The target is an ACT domain-containing protein from Actinomycetota.

Target sequence: MKVKQLTVFLENRSGRLAEVADILGRADINIRGFSTTEAAEYGILRLILTDPERARALLHDAGFTTHFSEVLCVKVEDVPGGLAGVLAQLAGAGVSIDYLYSISFWNICFAVRDIDRAVDLLKDEVTLLTDEEVRGL

Starting nanobody, numbered sequentially along its chain: QVQLVESGGGLVQPGGSLRLSCAASGSIVEIYYAGWYRQAPGEQRESVASMFGSGSTYYADSVKGRFTISRDNAKNTVALQMNSLKPEDTAVYYCHAVIEGSSDIYPYWGQGTQVTVSS

A model of the two together, with the target as the first chain:
């Protein structure tokens, strides 16, 4: 119930983001979702991928700094108030969110403090996707 | 989980010098980017000087030749040596870093330290 995220640190974010996307596209690695954090001199790209291990190897060989991390991936119903309901469940469980972003098919990835505890608190409250389910979206 | 704390701010005369320090504490595996931003009242926060893990540095044009960023890996500290200070350097200075902690890579900000340059 923990999903593998690939994080890419981009020193010159604007020019390097297109390069990352090109490398992944040429390798037939599908992007299930992504998020960017932008600043003046860097970017942080967070990726949910069909083949994150191969993506990391390719990006490392291309000179990118990469890191695996674990996130929760929550199914959200595509209706008014759907996201609000999920956020209320996380808040009610006392789960601290560092960041979140949407991915394919109405799923939301959450980077949380103490992910093992968060899984235990949330597994019966929300629909958590497995890593294999997310890759197979 | 990670905290950044600035020190070394204060009041200084034009032409003087200050050395700012930023200490990173907590679970730190790697620092990918560290730098200094500043914000004067009524202005947007601007990047002043930064250093990447690759060794690359950036300096704003307004501080080139006067300011020097450095890093002490043994202490997980980043310093800004500010020489030939001018009144327009008056601002709150913030430490900023992108740090790999125990589980993730994430950007952190310090609370800021005041630098005042006046006669």
């Amino acid at each position: 119930m923990k999903v593998k995220q690939l994080t890419v640190f981009l020193e010159n974010r604007s020019g390097r983001l297109a390069e990352v996307a090109d490398i992944l596209g040429r390798a037939d690695i599908n992007i299930r979702g992504f998020s960017t954090t932008e600043a003046a001199e860097y970017g942080i790209l967070r990726l949910i991928l069909t083949d994150p291990e191969r993506a990391r190897a390719l990006l490392h060989d291309a000179g990118f700094t990469t890191h695996f991390s674990e996130v929760l991936c929550v199914k959200v119903e595509d209706v008014p108030g759907g996201l609000a309901g999920v956020l209320a469940q996380l808040a009610g469980a006392g789960v601290s969110i560092d960041y979140l972003y949407s991915i394919s098919f109405w799923n939301i990835c959450f980077a949380v403090r103490d992910i093992d505890r968060a899984v235990d608190l949330l597994k019966d409250e929300v629909t958590l996707l497995t890593d294999e389910e997310v890759r197979g979206l | 989980q990670v905290q950044l704390v600035e020190s070394g701010g204060g009041l200084v005369q034009p032409g003087g010098s200050l050395r700012l320090s930023c200490a990173a504490s907590g679970s730190i595996v790697e620092i990918y980017y560290a730098g200094w931003y500043r914000q004067a009242p009524g202005e947007q926060r601007e990047s002043v000087a930064s250093m990447f893990g690759s060794g690359s540095t950036y300096y704003a044009d307004s501080v080139k030749g006067r300011f020097t960023i450095s890093r002490d890996n043994a202490k997980n500290t980043v310093a800004l040596q500010m020489n030939s200070l001018k009144p327009e350097d008056t601002a709150v200075y913030y430490c900023h870093a992108v740090i790999e902690g125990s589980s993730d890579i994430y950007p952190y900000w310090g609370q800021g330290t005041q630098v005042t340059v006046s006669s």

All the complexes described here were modelled, and every outcome is a prediction drawn from them, not a measurement.

The first mutant was Y106→F, in CDR3. The tyrosine lay against the target's D98 and Y99 and hydrogen-bonded to the D98 backbone. Predicted affinity stayed about the same, so the starting design remained the current lead. Phenylalanine kept both neighbours but lost the bond, suggesting that the hydroxyl contributed little.

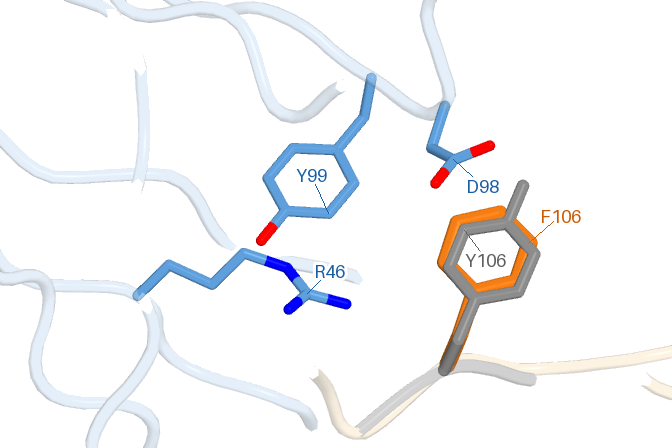
Y106→F beside the target's R46, D98 and Y99, with the old side chain gray, the new one orange and target residues blue. These views use one predicted model apiece and draw its polar contacts as dashes; the description keeps to bonds found in a majority of the models.

Next came Y33→F + S102→P. In CDR1, Y33 touched the target's F9 and Y42 and hydrogen-bonded to E41, while S102 in CDR3 had no consistent partner. The modelled interaction got stronger, and both mutations entered the current lead. F33 rested against all three target residues without the hydrogen bond, and P102 grazed the target's H67. Phenylalanine may suit those aromatic surroundings, or proline may stiffen the loop usefully; the pair does not reveal which mattered.

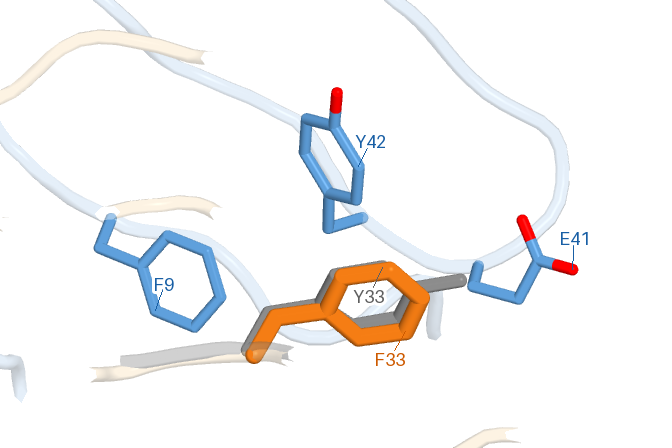
Y33→F with the target's F9, E41 and Y42.

Y32→L replaced a CDR1 ring that sat against the target's F9 and T65. Predicted affinity increased, and this mutant became the current lead. Leucine kept the same partners, while in CDR3 the backbones of G101 and S103 gained hydrogen bonds to the target's H67 and S69, respectively. A smaller hydrophobic side chain may have let the binder settle more closely along that strand.

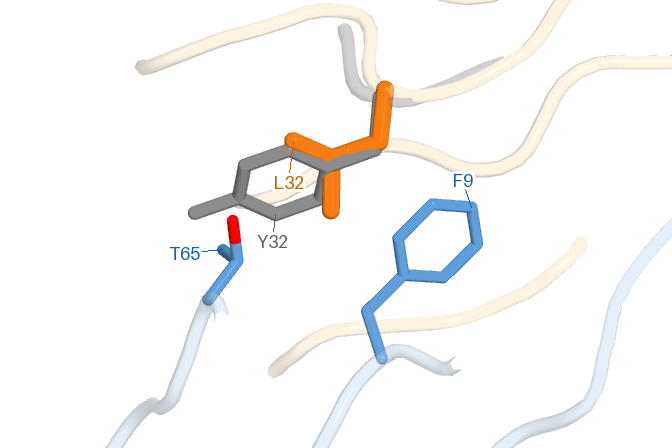
Y32→L next to the target's F9 and T65.

S103→R + Y106→F changed two CDR3 residues. S103 bonded to the target's S69 through its backbone, and Y106 still met D98 and Y99. The modelled interface was essentially as good as before, and the current lead stayed. Arginine preserved the backbone bond, which needs no particular side chain, and F106 again kept its neighbours while giving up the bond to D98.

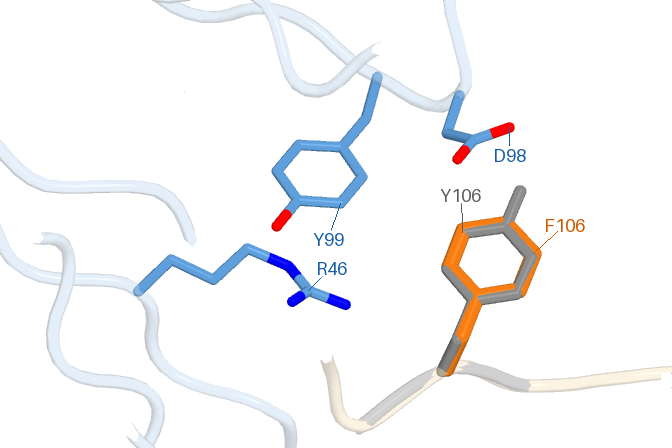
Y106→F near the target's R46, D98 and Y99.

In E100→D + S103→R, the same arginine accompanied a shortening of CDR3's E100, which leaned on the target's H67 and hydrogen-bonded to it. Predicted affinity held steady, so neither mutation was kept. D100 retained the bond and R103 added one to the backbone of the target's R113, but the snug contact with H67 and the bond from the binder's G101 disappeared. Gains and losses may have cancelled.

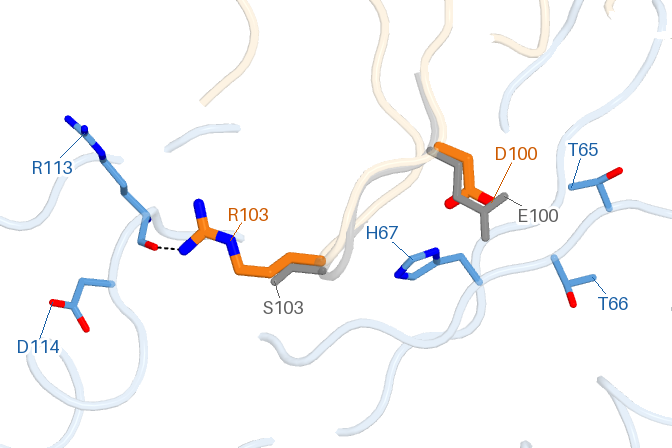
E100→D + S103→R with the target's T65, T66, H67, R113 and D114.

S103→R was then tried alone, at the serine whose backbone held the target's S69. It made no real difference to the modelled interaction and was left out. The backbone bond survived and the arginine found no additional partner, so its length and charge apparently offered nothing here.

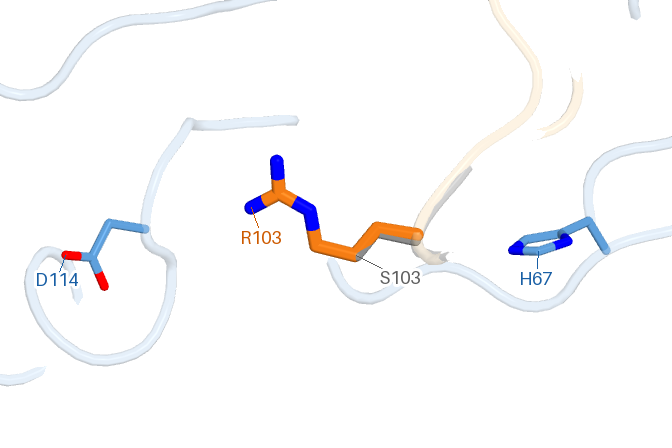
S103→R near the target's H67 and D114.

D104→L altered a CDR3 aspartate that formed a salt bridge with the target's R46, hydrogen-bonded to T7, S69 and Y99, and nestled against Y99. The modelled interface deteriorated. Leucine was left with only a backbone bond to the target's H67, and the binder's E100 and G101 both loosened their hold on that histidine. A hydrocarbon cannot stand in for a carboxylate among a positive charge and hydroxyl groups, which probably explains the loss.

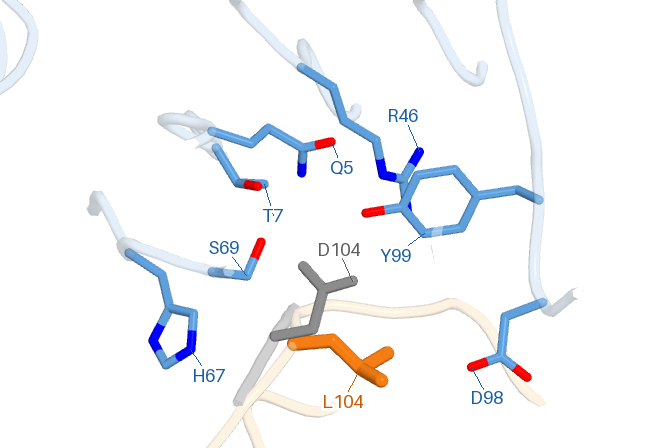
D104→L among the target's Q5, T7, R46, H67, S69, D98 and Y99.

L32→F + S103→K changed the leucine touching the target's F9 and T65, along with the serine bonded to S69. Predicted affinity decreased sharply. F32 had the same partners as leucine, and the K103 backbone bonded to both H67 and S69, although the binder's G101 lost its bond to H67. These contacts hardly explain so large a drop. Since arginine was tolerated at 103 and leucine had beaten tyrosine at 32, the returning ring is the likelier cause, but it was not isolated.

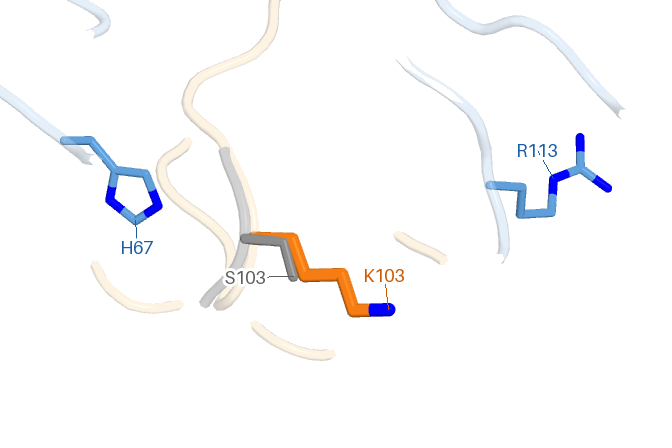
S103→K beside the target's H67 and R113.

E100→D by itself shortened the side chain that touched and bonded to the target's H67. The modelled interaction was about as strong as the current lead's, which stayed in place. Aspartate kept the hydrogen bond, while the close fit against H67 and the binder's G101 bond went missing. Either acid seemed sufficient.

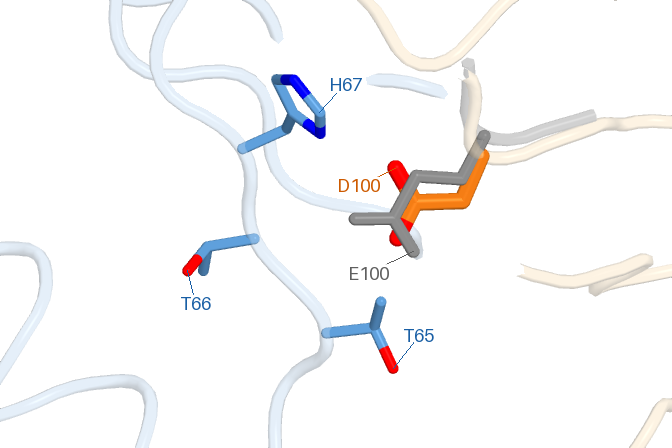
E100→D with the target's T65, T66 and H67.

The next mutant was V98→Y + S103→H. V98, in CDR3, was tucked against the target's F9, Y42 and I44, and S103 made its backbone bond to S69. The modelled interaction got weaker. The binder shifted position, with the new tyrosine keeping valine's partners and H103 now engaging the target's E70 and I115. The binder's S47 lost its hydrogen bond to the target's E41, and its H96 no longer lay against Y42. Tyrosine may have been too bulky for valine's place, though the histidine could also have driven the move.

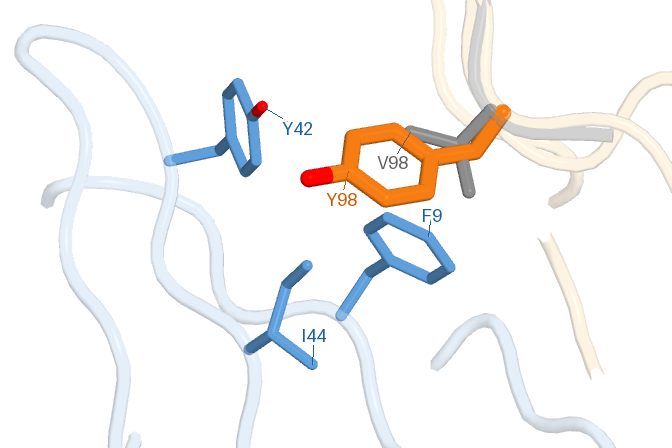
V98→Y with the target's F9, Y42 and I44, the old binder overlaid on the new pose.

S54→L + E100→R involved a CDR2 serine that only brushed the target's E11 and the glutamate bonded to H67. Predicted affinity decreased. L54 found no lasting contact. R100 lay against H67 and bonded to the target's T66 backbone, but it also brought its positive charge near the target's R56. Repulsion is a plausible cause, although the leucine may share the blame.

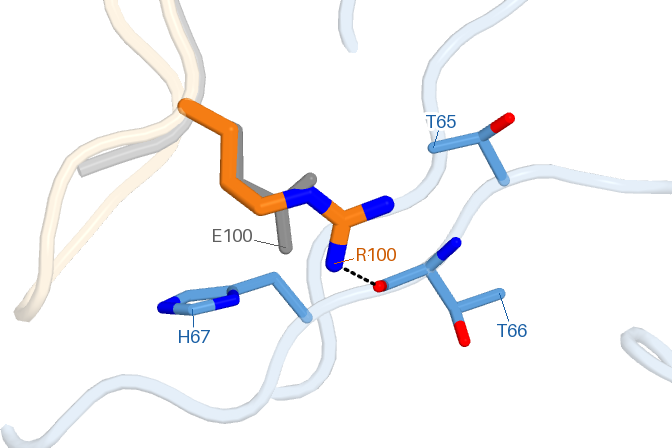
E100→R beside the target's T65, T66 and H67.

D104→W returned to the aspartate linking the target's R46, T7, S69 and Y99. The modelled interface deteriorated severely. Tryptophan made only glancing contact with the target's H67, and the binder's S103 lost its bond to S69. As with leucine, the polar network was gone, and the large ring probably disturbed the loop as well.

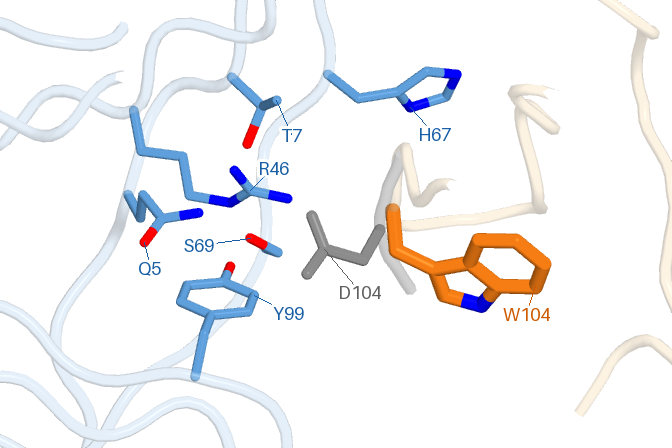
D104→W among the target's Q5, T7, R46, H67, S69 and Y99.

L32→S + E100→I replaced the leucine against the target's F9 and T65 and the glutamate at H67. The modelled interaction became much weaker. S32 reached F9 but not T65, while I100 touched H67 without being able to hydrogen-bond through its side chain. Lost hydrophobic coverage and a lost polar bond could each have contributed.

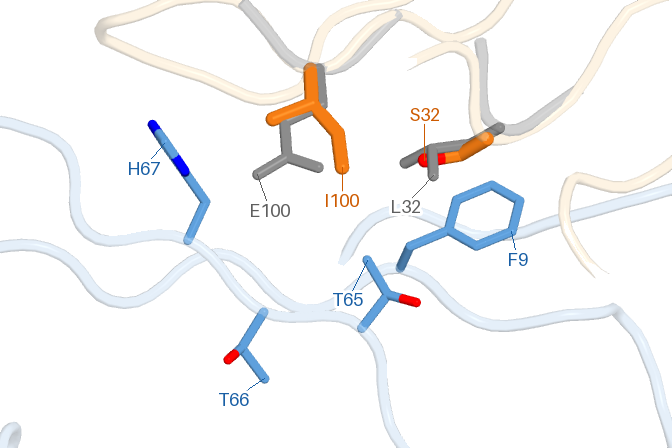
L32→S + E100→I with the target's F9, T65, T66 and H67.

F33→N + P102→T changed both positions from the second mutant. In the current lead, F33 lay against the target's F9, E41 and Y42, and the P102 backbone bonded to H67. Predicted affinity fell steeply. The binder could not be placed reliably, so no new contacts could be read. Losing the ring, the proline's rigidity or both may have been responsible.

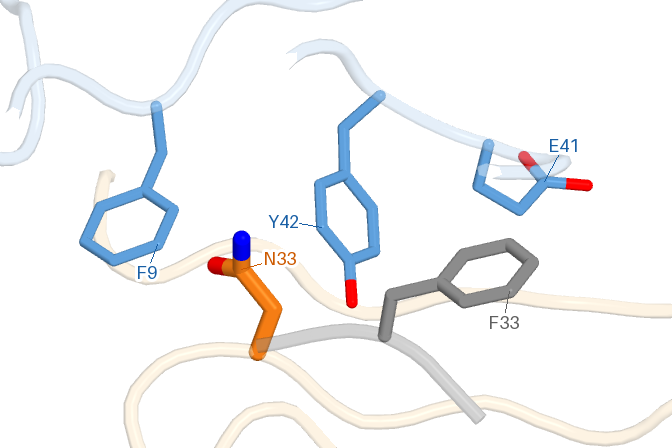
F33→N with the target's F9, E41 and Y42.

Y106→L removed the ring that met the target's D98 and Y99, together with its bond to the D98 backbone. Predicted affinity was largely unchanged, and the mutation was not kept. Leucine still touched both residues. Taken with the phenylalanine mutants, this suggests that a sizeable hydrophobic side chain was enough.

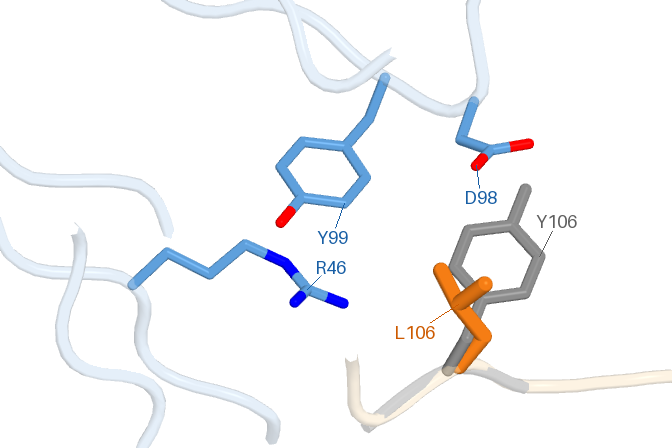
Y106→L near the target's R46, D98 and Y99.

The best design overall carried Y32→L + Y33→F + S102→P. Its modelled interface was confidently predicted and much improved over the start.

Final sequence: QVQLVESGGGLVQPGGSLRLSCAASGSIVEILFAGWYRQAPGEQRESVASMFGSGSTYYADSVKGRFTISRDNAKNTVALQMNSLKPEDTAVYYCHAVIEGPSDIYPYWGQGTQVTVSS

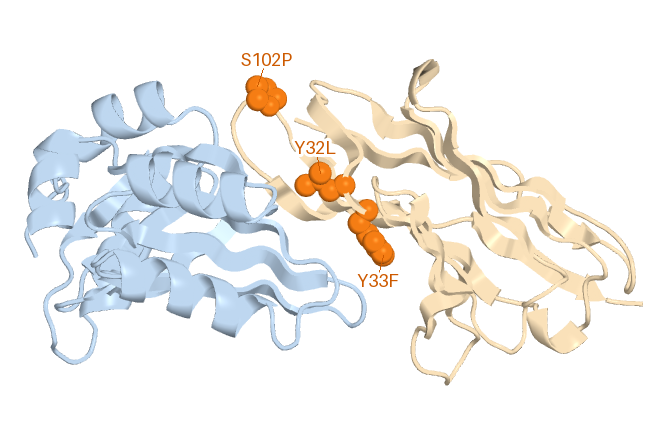
The final complex, with the target pale blue, the binder pale orange and side chains that differ from the start as orange spheres.

For this target, the predictions favor hydrophobic cover over its F9, Y42 and I44, supplied by the binder's L32, F33, F52, V98 and P107. Leucine beat tyrosine at binder position 32, and the best design paired phenylalanine at 33 with proline at 102. Around this patch, the binder's Y37 and S47 hydrogen-bonded to the target's E41, and its H96 to Y42, though these were never varied.

The clearest preference was for aspartate at binder position 104, facing the target's R46, T7, S69 and Y99. The predictions also favor an acid at 100, beside the target's H67, and a CDR3 backbone able to bond to H67 and S69. There was more freedom at binder position 103, which accepted serine or arginine, and at 106, which accepted tyrosine, phenylalanine or leucine.

Above all, the predictions argue against bulky hydrophobic residues at binder position 104. On the weaker evidence of paired mutations, they also discourage phenylalanine or serine at 32, asparagine at 33, tyrosine at 98, and arginine or isoleucine at 100.